Design review of a minibinder against a Brevibacterium DUF2087 domain-containing protein

Target sequence: MTTHSDFKKLVRARMERTGENYTSALAALNLDRDAARAQHERLIRSHFEDGRLEDGRLLRIPARRRPRFAVVLELLARFEPGATYSESQVNAILREVHEDVAHLRRELVDYRLLERDSRGTYWVTATAPVRDANEAQETGDWERIWLPEFLGGAQR

Starting minibinder, 63 residues: MEVSAYKEGGKIYVRVGKDEFEFEANITLKRIERLFKRLGYFEKDEKEIEKLLKKIEKELKKQ

In silico complex, binder last:
């Protein structure tokens, strides 16, 4: 799914930030997006059964932080912004990915991608989390590019 | 299975059997459809879920 007006807003925001004309900003956004996606996929494709990121099982939870965070982003993509989930519903989605559901759920919450309240209700964060310098080294470019689009209605 | 959908207080409340959902009013129907697909509801009763999605669409259009 594409929302043409949302993409135009991203292009114009880049123009304002960089001084590029529309055509140059559009081309650079597409290149930045393609490069970040390729790096993201390279980090984690072999961690998913048959290389299927969207619906495949995770063969193991990565020990290194960068690939582990990239996995966490793929897990987030299986949830819908604007919906609330009980813990059992979160677990049902995550169980299709890996047996260590509690670990996956904790990672999503610890990175502030899923939020929860005291009643055990979960939801996708309404706004992209601010990343400090240490976190930014672990999270990379794909989150910066994809997460605002995902929260705004873009498809993964 | 029991299904229902209604809008209250700027949110949409949906039941599918024992499962209860709360959606923000600005959620798209496509997002709800993906959620139901991922939870396996279409495999259980495709026609009933399609009817529910139409009811949800009507609720999304209410003020």
């Amino acid at each position: 799914m594409t929302t043409h007006s949302d993409f135009k807003k991203l292009v114009r925001a880049r123009m304002e930030r960089t001084g590029e004309n529309y055509t140059s900003a559009l081309a650079a956004l597409n290149l930045d997006r393609d490069a970040a996606r390729a790096q993201h996929e390279r980090l984690i494709r072999s961690h998913f059964e048959d290389g299927r990121l969207e619906d495949g099982r995770l063969l193991r939870i990565p020990a290194r932080r960068r690939p582990r965070f990239a996995v966490v982003l793929e897990l987030l993509a299986r949830f819908e912004p604007g919906a609330t989930y009980s813990e059992s519903q979160v677990n049902a989605i995550l169980r299709e990915v890996h047996e260590d559901v509690a670990h996956l759920r904790r990672e999503l919450v610890d990175y502030r991608l899923l939020e929860r309240d005291s009643r055990g209700t979960y939801w996708v964060t309404a706004t992209a989390p601010v990343r400090d310098a240490n976190e930014a080294q672990e999270t990379g470019d794909w989150e910066r590019i994809w997460l605002p689009e995902f929260l705004g209605g873009a498809q993964r | 299975m029991e299904v229902s959908a209604y809008k209250e207080g700027g949110k949409i409340y949906v039941r599918v059997g024992k499962d209860e959902f709360e959606f923000e009013a600005n959620i798209t129907l496509k997002r709800i459809e993906r959620l139901f697909k991922r939870l396996g509801y279409f495999e259980k009763d495709e026609k009933e879920i399609e009817k529910l999605l139409k009811k949800i669409e009507k609720e999304l259009k209410k003020q």

The starting binder laid its third strand along the target's Gly82 to Thr84 loop and beside Gln89. Its first helix met the target's Arg78, Glu80, Pro81, Tyr85 and Ile93. Throughout, residues numbered below 50 belong to the binder and higher ones to the target. All structures were predicted, and the outcomes were computed from them rather than measured. Each variant was compared with the baseline, the best design up to that point.

Variant 1. Phe23Ser changed a strand residue resting on Ala83, and Arg31Glu a helix residue that touched Pro81, formed a salt bridge with Glu80 and hydrogen-bonded to the Phe150 backbone. The predicted loss was large, with no reliable placement of the binder. Repulsion from Glu80 and removal of the aromatic ring were both plausible causes.

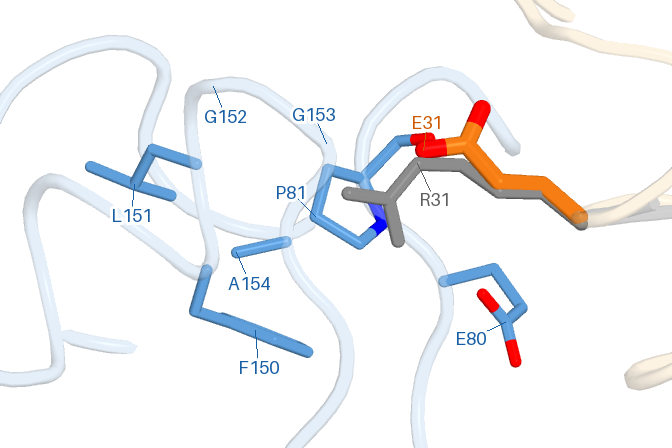
Arg31Glu laid onto the baseline pose near Glu80, Pro81 and Phe150, with the old side chain gray, the new one orange and target residues blue. The close-ups each come from a single predicted structure, whose polar contacts are dashed; the text follows the consensus of the predictions, so the two can differ.

Variant 2. Asp19Glu lengthened a strand residue that only grazed Gln89. This brought a predicted gain and became the baseline. Glu19 hydrogen-bonded to Gln89, probably because the extra methylene gave it the reach, though the bond's share in the gain was uncertain.

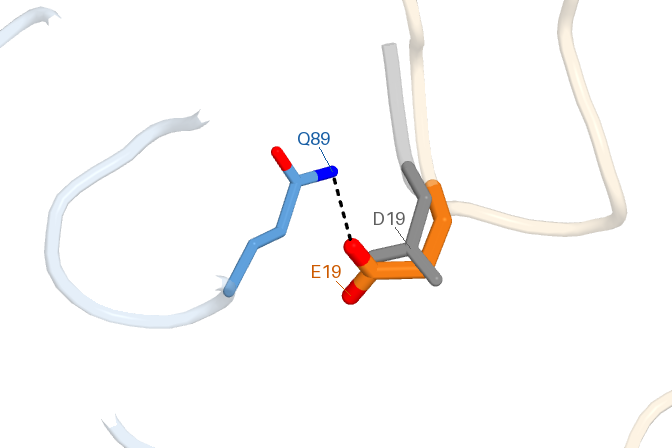
Asp19Glu beside the target's Gln89.

Variant 3. Ile27Val shortened a loop residue lying against Gly82 and Ala83. A large predicted loss followed, and the complex could no longer be modelled with confidence. Removing just one methylene was enough, suggesting that isoleucine fitted this stretch of target backbone closely.

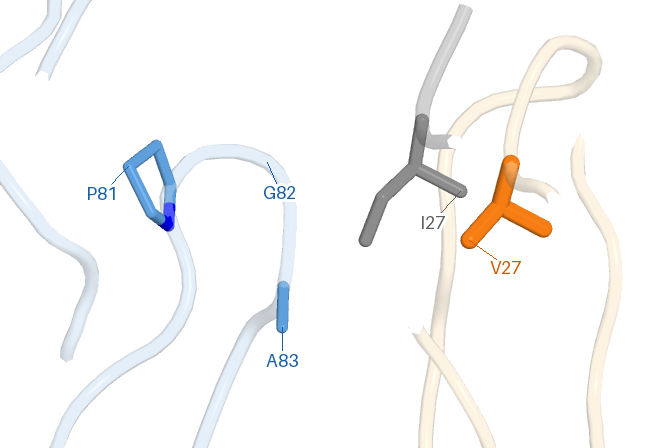
Ile27Val with Pro81, Gly82 and Ala83.

Variant 4. Glu19Met replaced the hydrogen-bond partner of Gln89, while Arg34Leu replaced a helix residue salt-bridged to Glu80 and hydrogen-bonded to Gln155. Together they caused a large predicted loss and left the binder's position uncertain. Neither hydrophobic side chain could reproduce those polar contacts, but their effects were not separated.

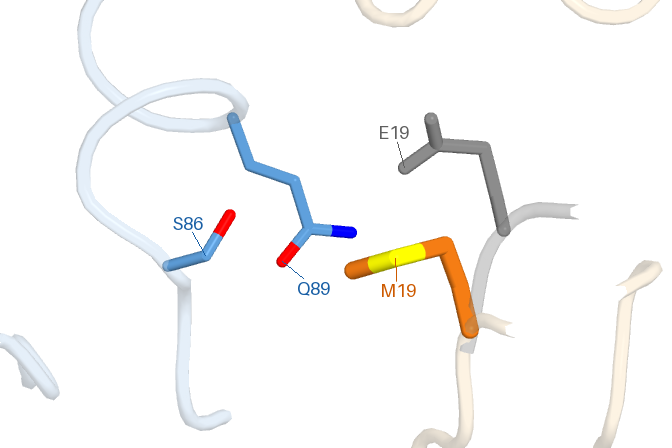
Glu19Met near Ser86 and Gln89.

Variant 5. Leu35Glu put a charge at a helix position that sat against Tyr85. The result was a large predicted loss, without a dependable binding mode. A carboxylate was probably costly to bury against the aromatic ring, particularly with Glu80 nearby.

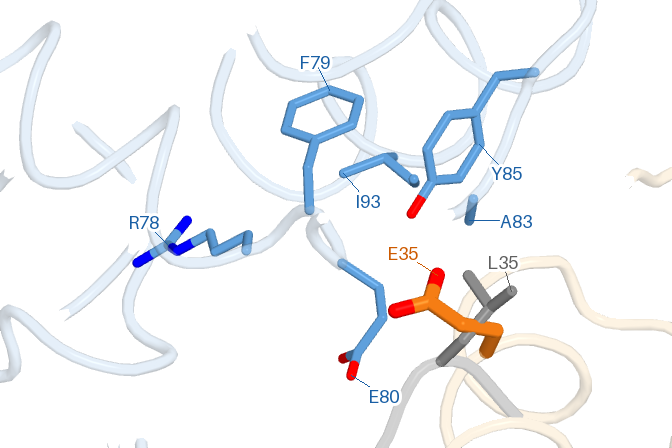
Leu35Glu among Arg78, Phe79, Glu80, Ala83, Tyr85 and Ile93.

Variant 6. Glu22Thr altered a strand residue whose backbone paired with Thr84, and Ile27Ala trimmed the contact with Gly82 and Ala83. No trustworthy complex emerged, a large predicted loss. Since even valine had been too little at position 27, alanine was the likelier cause, and threonine could not be judged.

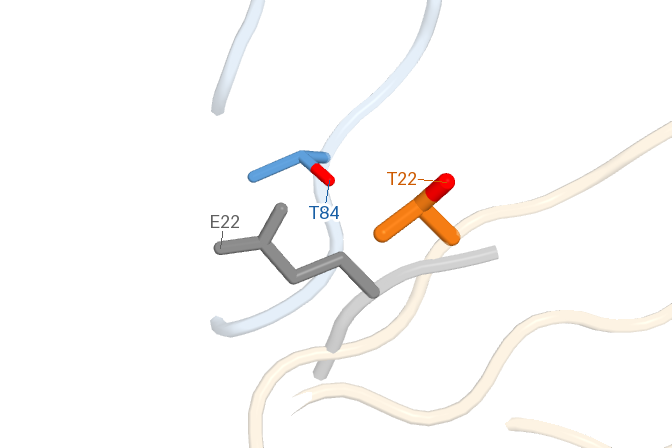
Glu22Thr next to Thr84.

Variant 7. Glu20Asn and Glu22Asp changed residues whose backbones bonded to Gln89 and Thr84, respectively, and Arg34His changed a salt-bridge partner of Glu80. The predicted loss was again large, with the pose unresolved. Asparagine and aspartate favor strands poorly, and histidine is mostly uncharged, so any of the three could have contributed.

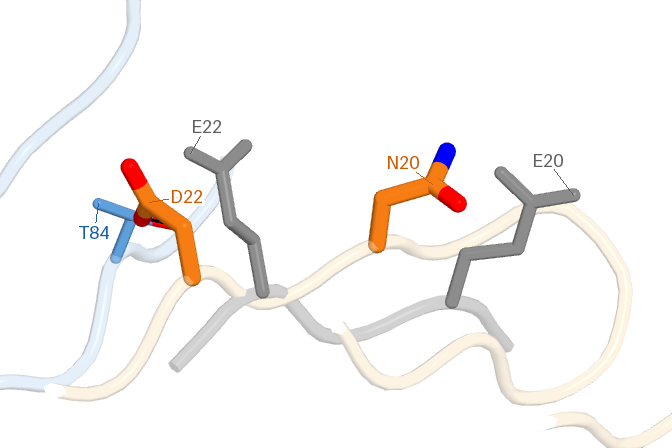
Glu22Asp and Glu20Asn, with the target's Thr84.

Variant 8. Glu22Ile and Glu24Asn changed the strand residues paired through their backbones with Thr84 and Gly82. They produced a large predicted loss and no credible docking. Both replacements could in principle keep backbone hydrogen bonds, so the contacts did not explain the result.

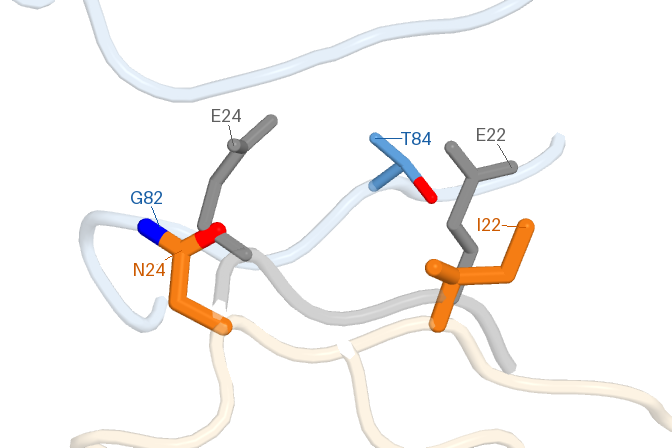
Glu22Ile and Glu24Asn along Gly82 and Thr84.

Variant 9. Leu35Val shortened the side chain against Tyr85, and Lys47Ala changed a second-helix residue with no lasting target contact. The pair gave a predicted gain and became the baseline. Val35 touched both Glu80 and Tyr85, and Leu39 reached Gln89, although hydrogen bonds from Glu20 to Gln89 and Arg38 to the Glu54 backbone disappeared. A smaller hydrophobe may have let the helix settle differently, but neither mutation was tested alone.

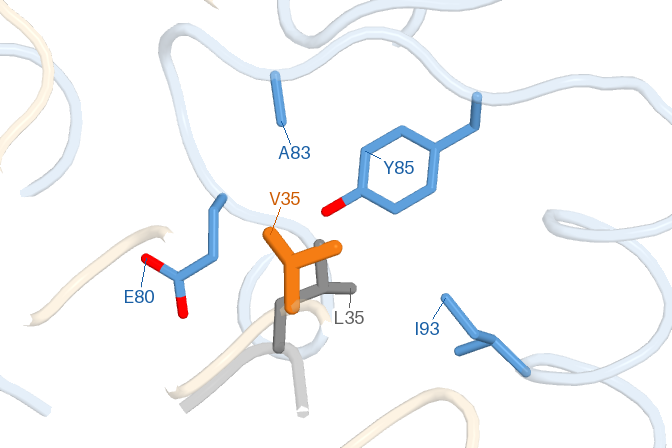
Leu35Val with Glu80, Ala83, Tyr85 and Ile93.

Variant 10. Phe21Ser and Phe23Asn replaced rings that brushed Gln89 and rested on Ala83, while Arg38Tyr replaced a helix residue lying against Arg78 and Ile93. A large predicted loss resulted, with no convincing pose. Losing both phenylalanines may have weakened the binder's own core as well as its interface, leaving the effect of tyrosine unknown.

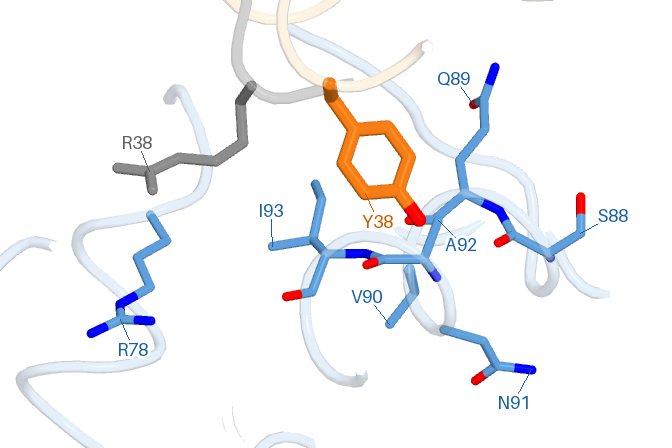
Arg38Tyr laid onto the baseline pose near Arg78, Gln89 and Ile93.

Variant 11. Glu19Arg reversed the charge of the residue hydrogen-bonded to Gln89. The prediction was essentially unchanged, and the baseline stayed. Arg19 made no persistent target contact, Arg38 regained its bond to the Glu54 backbone, and Glu22 lost a bond to Thr84. The Glu19 hydrogen bond thus appeared dispensable in this setting.

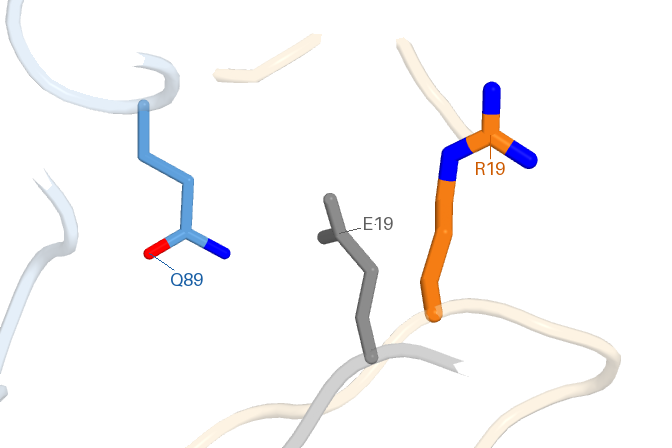
Glu19Arg near Gln89.

Variant 12. Glu22Ile changed the residue that touched Thr84 and paired with its backbone, and Lys30Glu changed a helix residue making no regular target contact. A predicted gain made this the baseline. Ile22 kept the backbone bonds, while Glu30 stayed off the target. No new contact explained the gain, although isoleucine's preference for strands may have helped. Its acceptance here cast suspicion on Glu24Asn in variant 8, albeit in a different background.

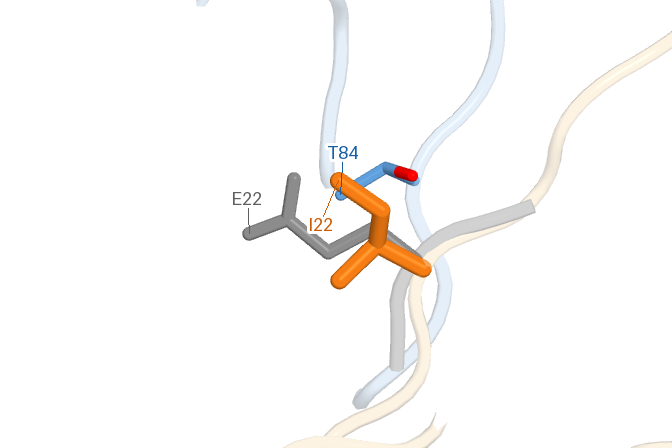
Glu22Ile beside Thr84.

Variant 13. Phe21Leu changed a strand residue now resting on Gln89, Glu24Asp shortened the partner of Gly82, and Tyr41Leu replaced a loop residue that skimmed Gln89. The outcome was a predicted gain, and all three were carried forward. Asp24 preserved the Gly82 contacts, Leu21 touched Gln89 only lightly, and Leu41 stayed clear of the target. Glu20 recovered its backbone bond to Gln89, while Ile22 lost one of its bonds to Thr84. Smaller side chains near Gln89 may have eased the fit, but no mutation could be credited individually.

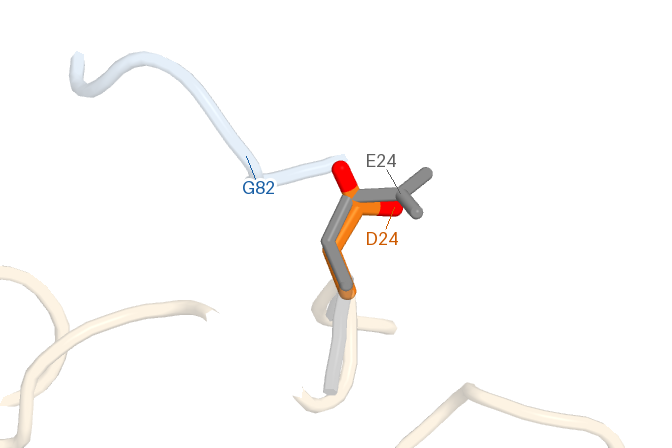
Glu24Asp against Gly82.

Variant 14. Asn26Thr changed a loop residue in slight contact with Arg156. Arg38Lys changed the residue that lay against Arg78 and Ile93 and bonded to the Glu54 backbone. This was a predicted loss. Thr26 left the target, and Lys38 kept its packing but not the Glu54 bond. Arg31 exchanged its Phe150 backbone bond for one to Pro81, and Val35 left Tyr85. Lysine's charge alone may not have replaced arginine's broader guanidinium group, though Thr26 could also have mattered.

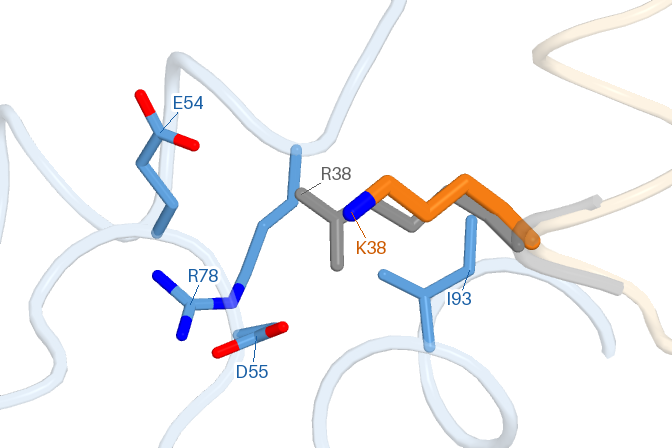
Arg38Lys with Glu54, Asp55, Arg78 and Ile93.

Variant 15. Glu20Arg altered a residue bonded through its backbone to Gln89, and Phe23Tyr added a hydroxyl to the ring on Ala83. The two yielded a predicted loss. Both contacts survived and Ile22 regained a bond to Thr84, so the contacts offered no explanation.

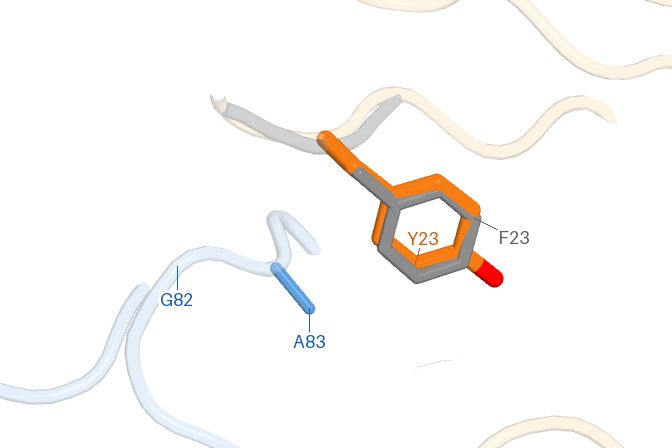
Phe23Tyr beside Gly82 and Ala83.

Variant 16. Arg34Asn replaced a salt-bridge partner of Glu80, and Leu39Phe enlarged a helix residue touching Gln89 and Ile93. The prediction held about level, and neither was kept. Asn34 hydrogen-bonded to Glu80 and Phe39 extended to Tyr85, while Val35 lost Tyr85 and Arg38 lost its Glu54 bond. New contacts may simply have offset old ones.

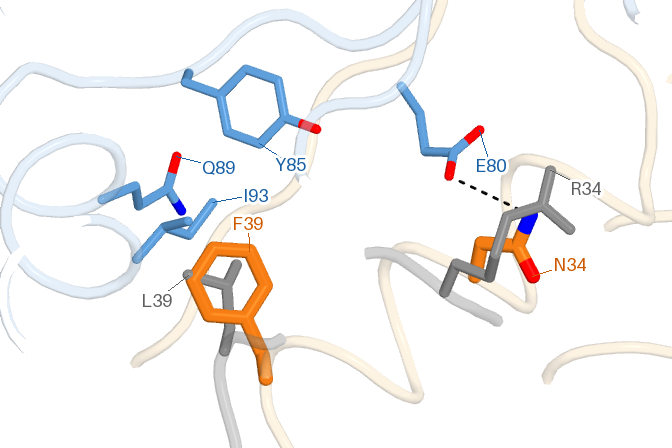
Leu39Phe and Arg34Asn with Glu80, Tyr85, Gln89 and Ile93.

Variant 17. Ile27Tyr enlarged the residue against Gly82, and Arg38Trp replaced the one contacting Glu54, Arg78 and Ile93. The predicted loss was large. Tyr27 made no stable contact, and Trp38 touched Asp55, Arg78 and Ile93 without bonding to Glu54. Arg31 lost Pro81 and Phe150, and Arg34 no longer lay against Glu80, suggesting that the added bulk disturbed the helix's seating.

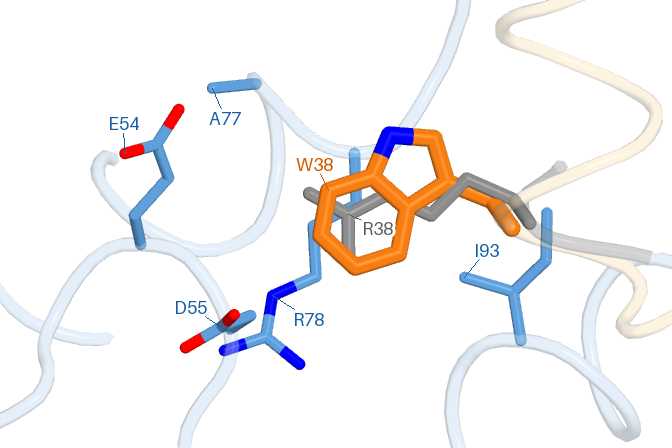
Arg38Trp among Glu54, Asp55, Ala77, Arg78 and Ile93.

Variant 18. Phe23Asp put a small acid in place of the ring on Ala83. It led to a large predicted loss. Asp23 still touched Ala83 and bonded to its backbone, but the binder shifted, and both Asp24 and Ile27 came away from Gly82. The ring had probably supported the neighboring strand and loop in a way a hydrogen bond could not.

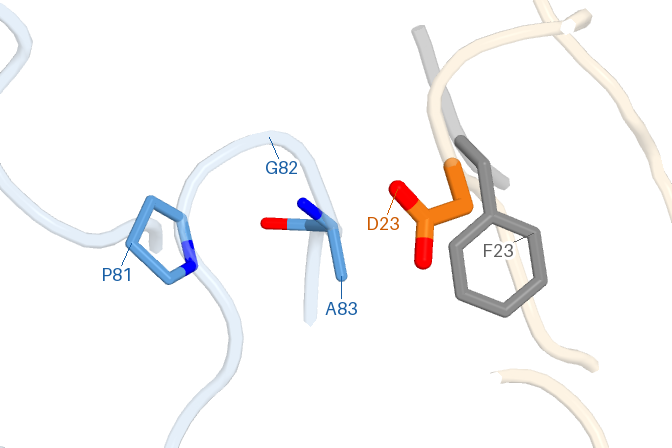
Phe23Asp with Pro81, Gly82 and Ala83.

Variant 19. Glu20Thr changed the residue whose backbone bonded to Gln89. Arg38Glu reversed a charge that sat close to the like-charged Arg78, beside Ile93 and the Glu54 backbone. The pair incurred a large predicted loss. Thr20 kept its bond, and Glu38 formed a salt bridge with Arg156 but lost Glu54. Ile27 left Gly82, and Arg31 left Pro81 and Phe150. The new charge pairing may have drawn the helix out of place, although Thr20 was not cleared.

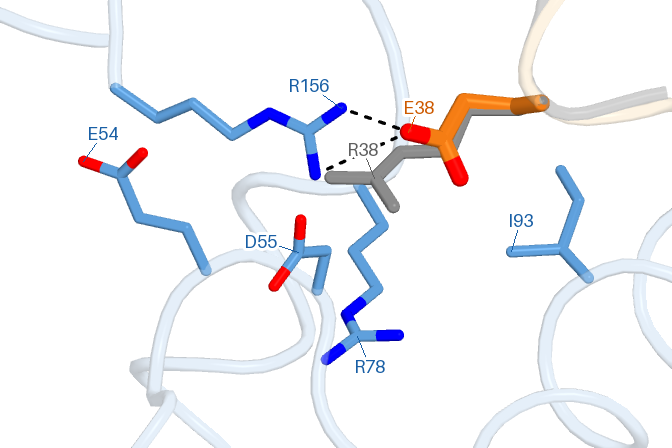
Arg38Glu with Glu54, Asp55, Arg78, Ile93 and Arg156.

The best design was variant 13, a large predicted gain over the start with a confidently modelled interface. It carried Asp19Glu, Phe21Leu, Glu22Ile, Glu24Asp, Lys30Glu, Leu35Val, Tyr41Leu and Lys47Ala.

Final sequence: MEVSAYKEGGKIYVRVGKEELIFDANITLERIERVFKRLGLFEKDEAEIEKLLKKIEKELKKQ

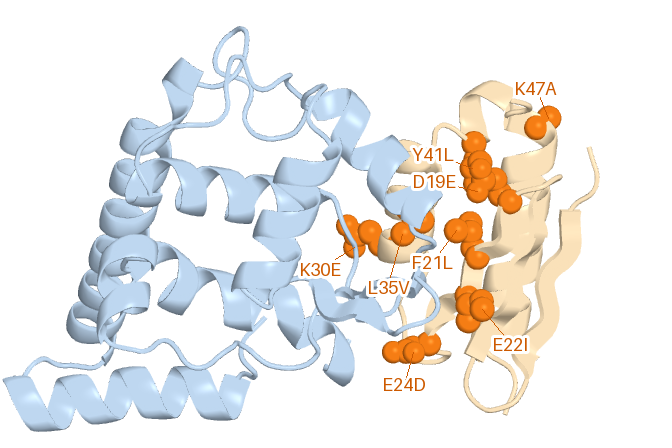
The whole final complex, with the target pale blue, the binder pale orange and side chains that differ from the start as orange spheres.

The predictions favored a strand pairing its backbone with the target's Gly82 and Thr84, here through Asp24 and Ile22, supported by Phe23 on Ala83 and Ile27 on Gly82. On the helix they favored Arg31 against Glu80, Pro81 and the Phe150 backbone, a hydrogen-bond donor for Glu80 at position 34, and hydrophobes at 35 and 39 covering Tyr85 and Ile93. Arginine remained preferred at 38 despite the nearby Arg78, although every replacement came with other mutations. Position 19 accepted either charge. The changes most clearly disfavored were acids at 23 or 35 and shortening Ile27, each of which alone caused a large predicted loss.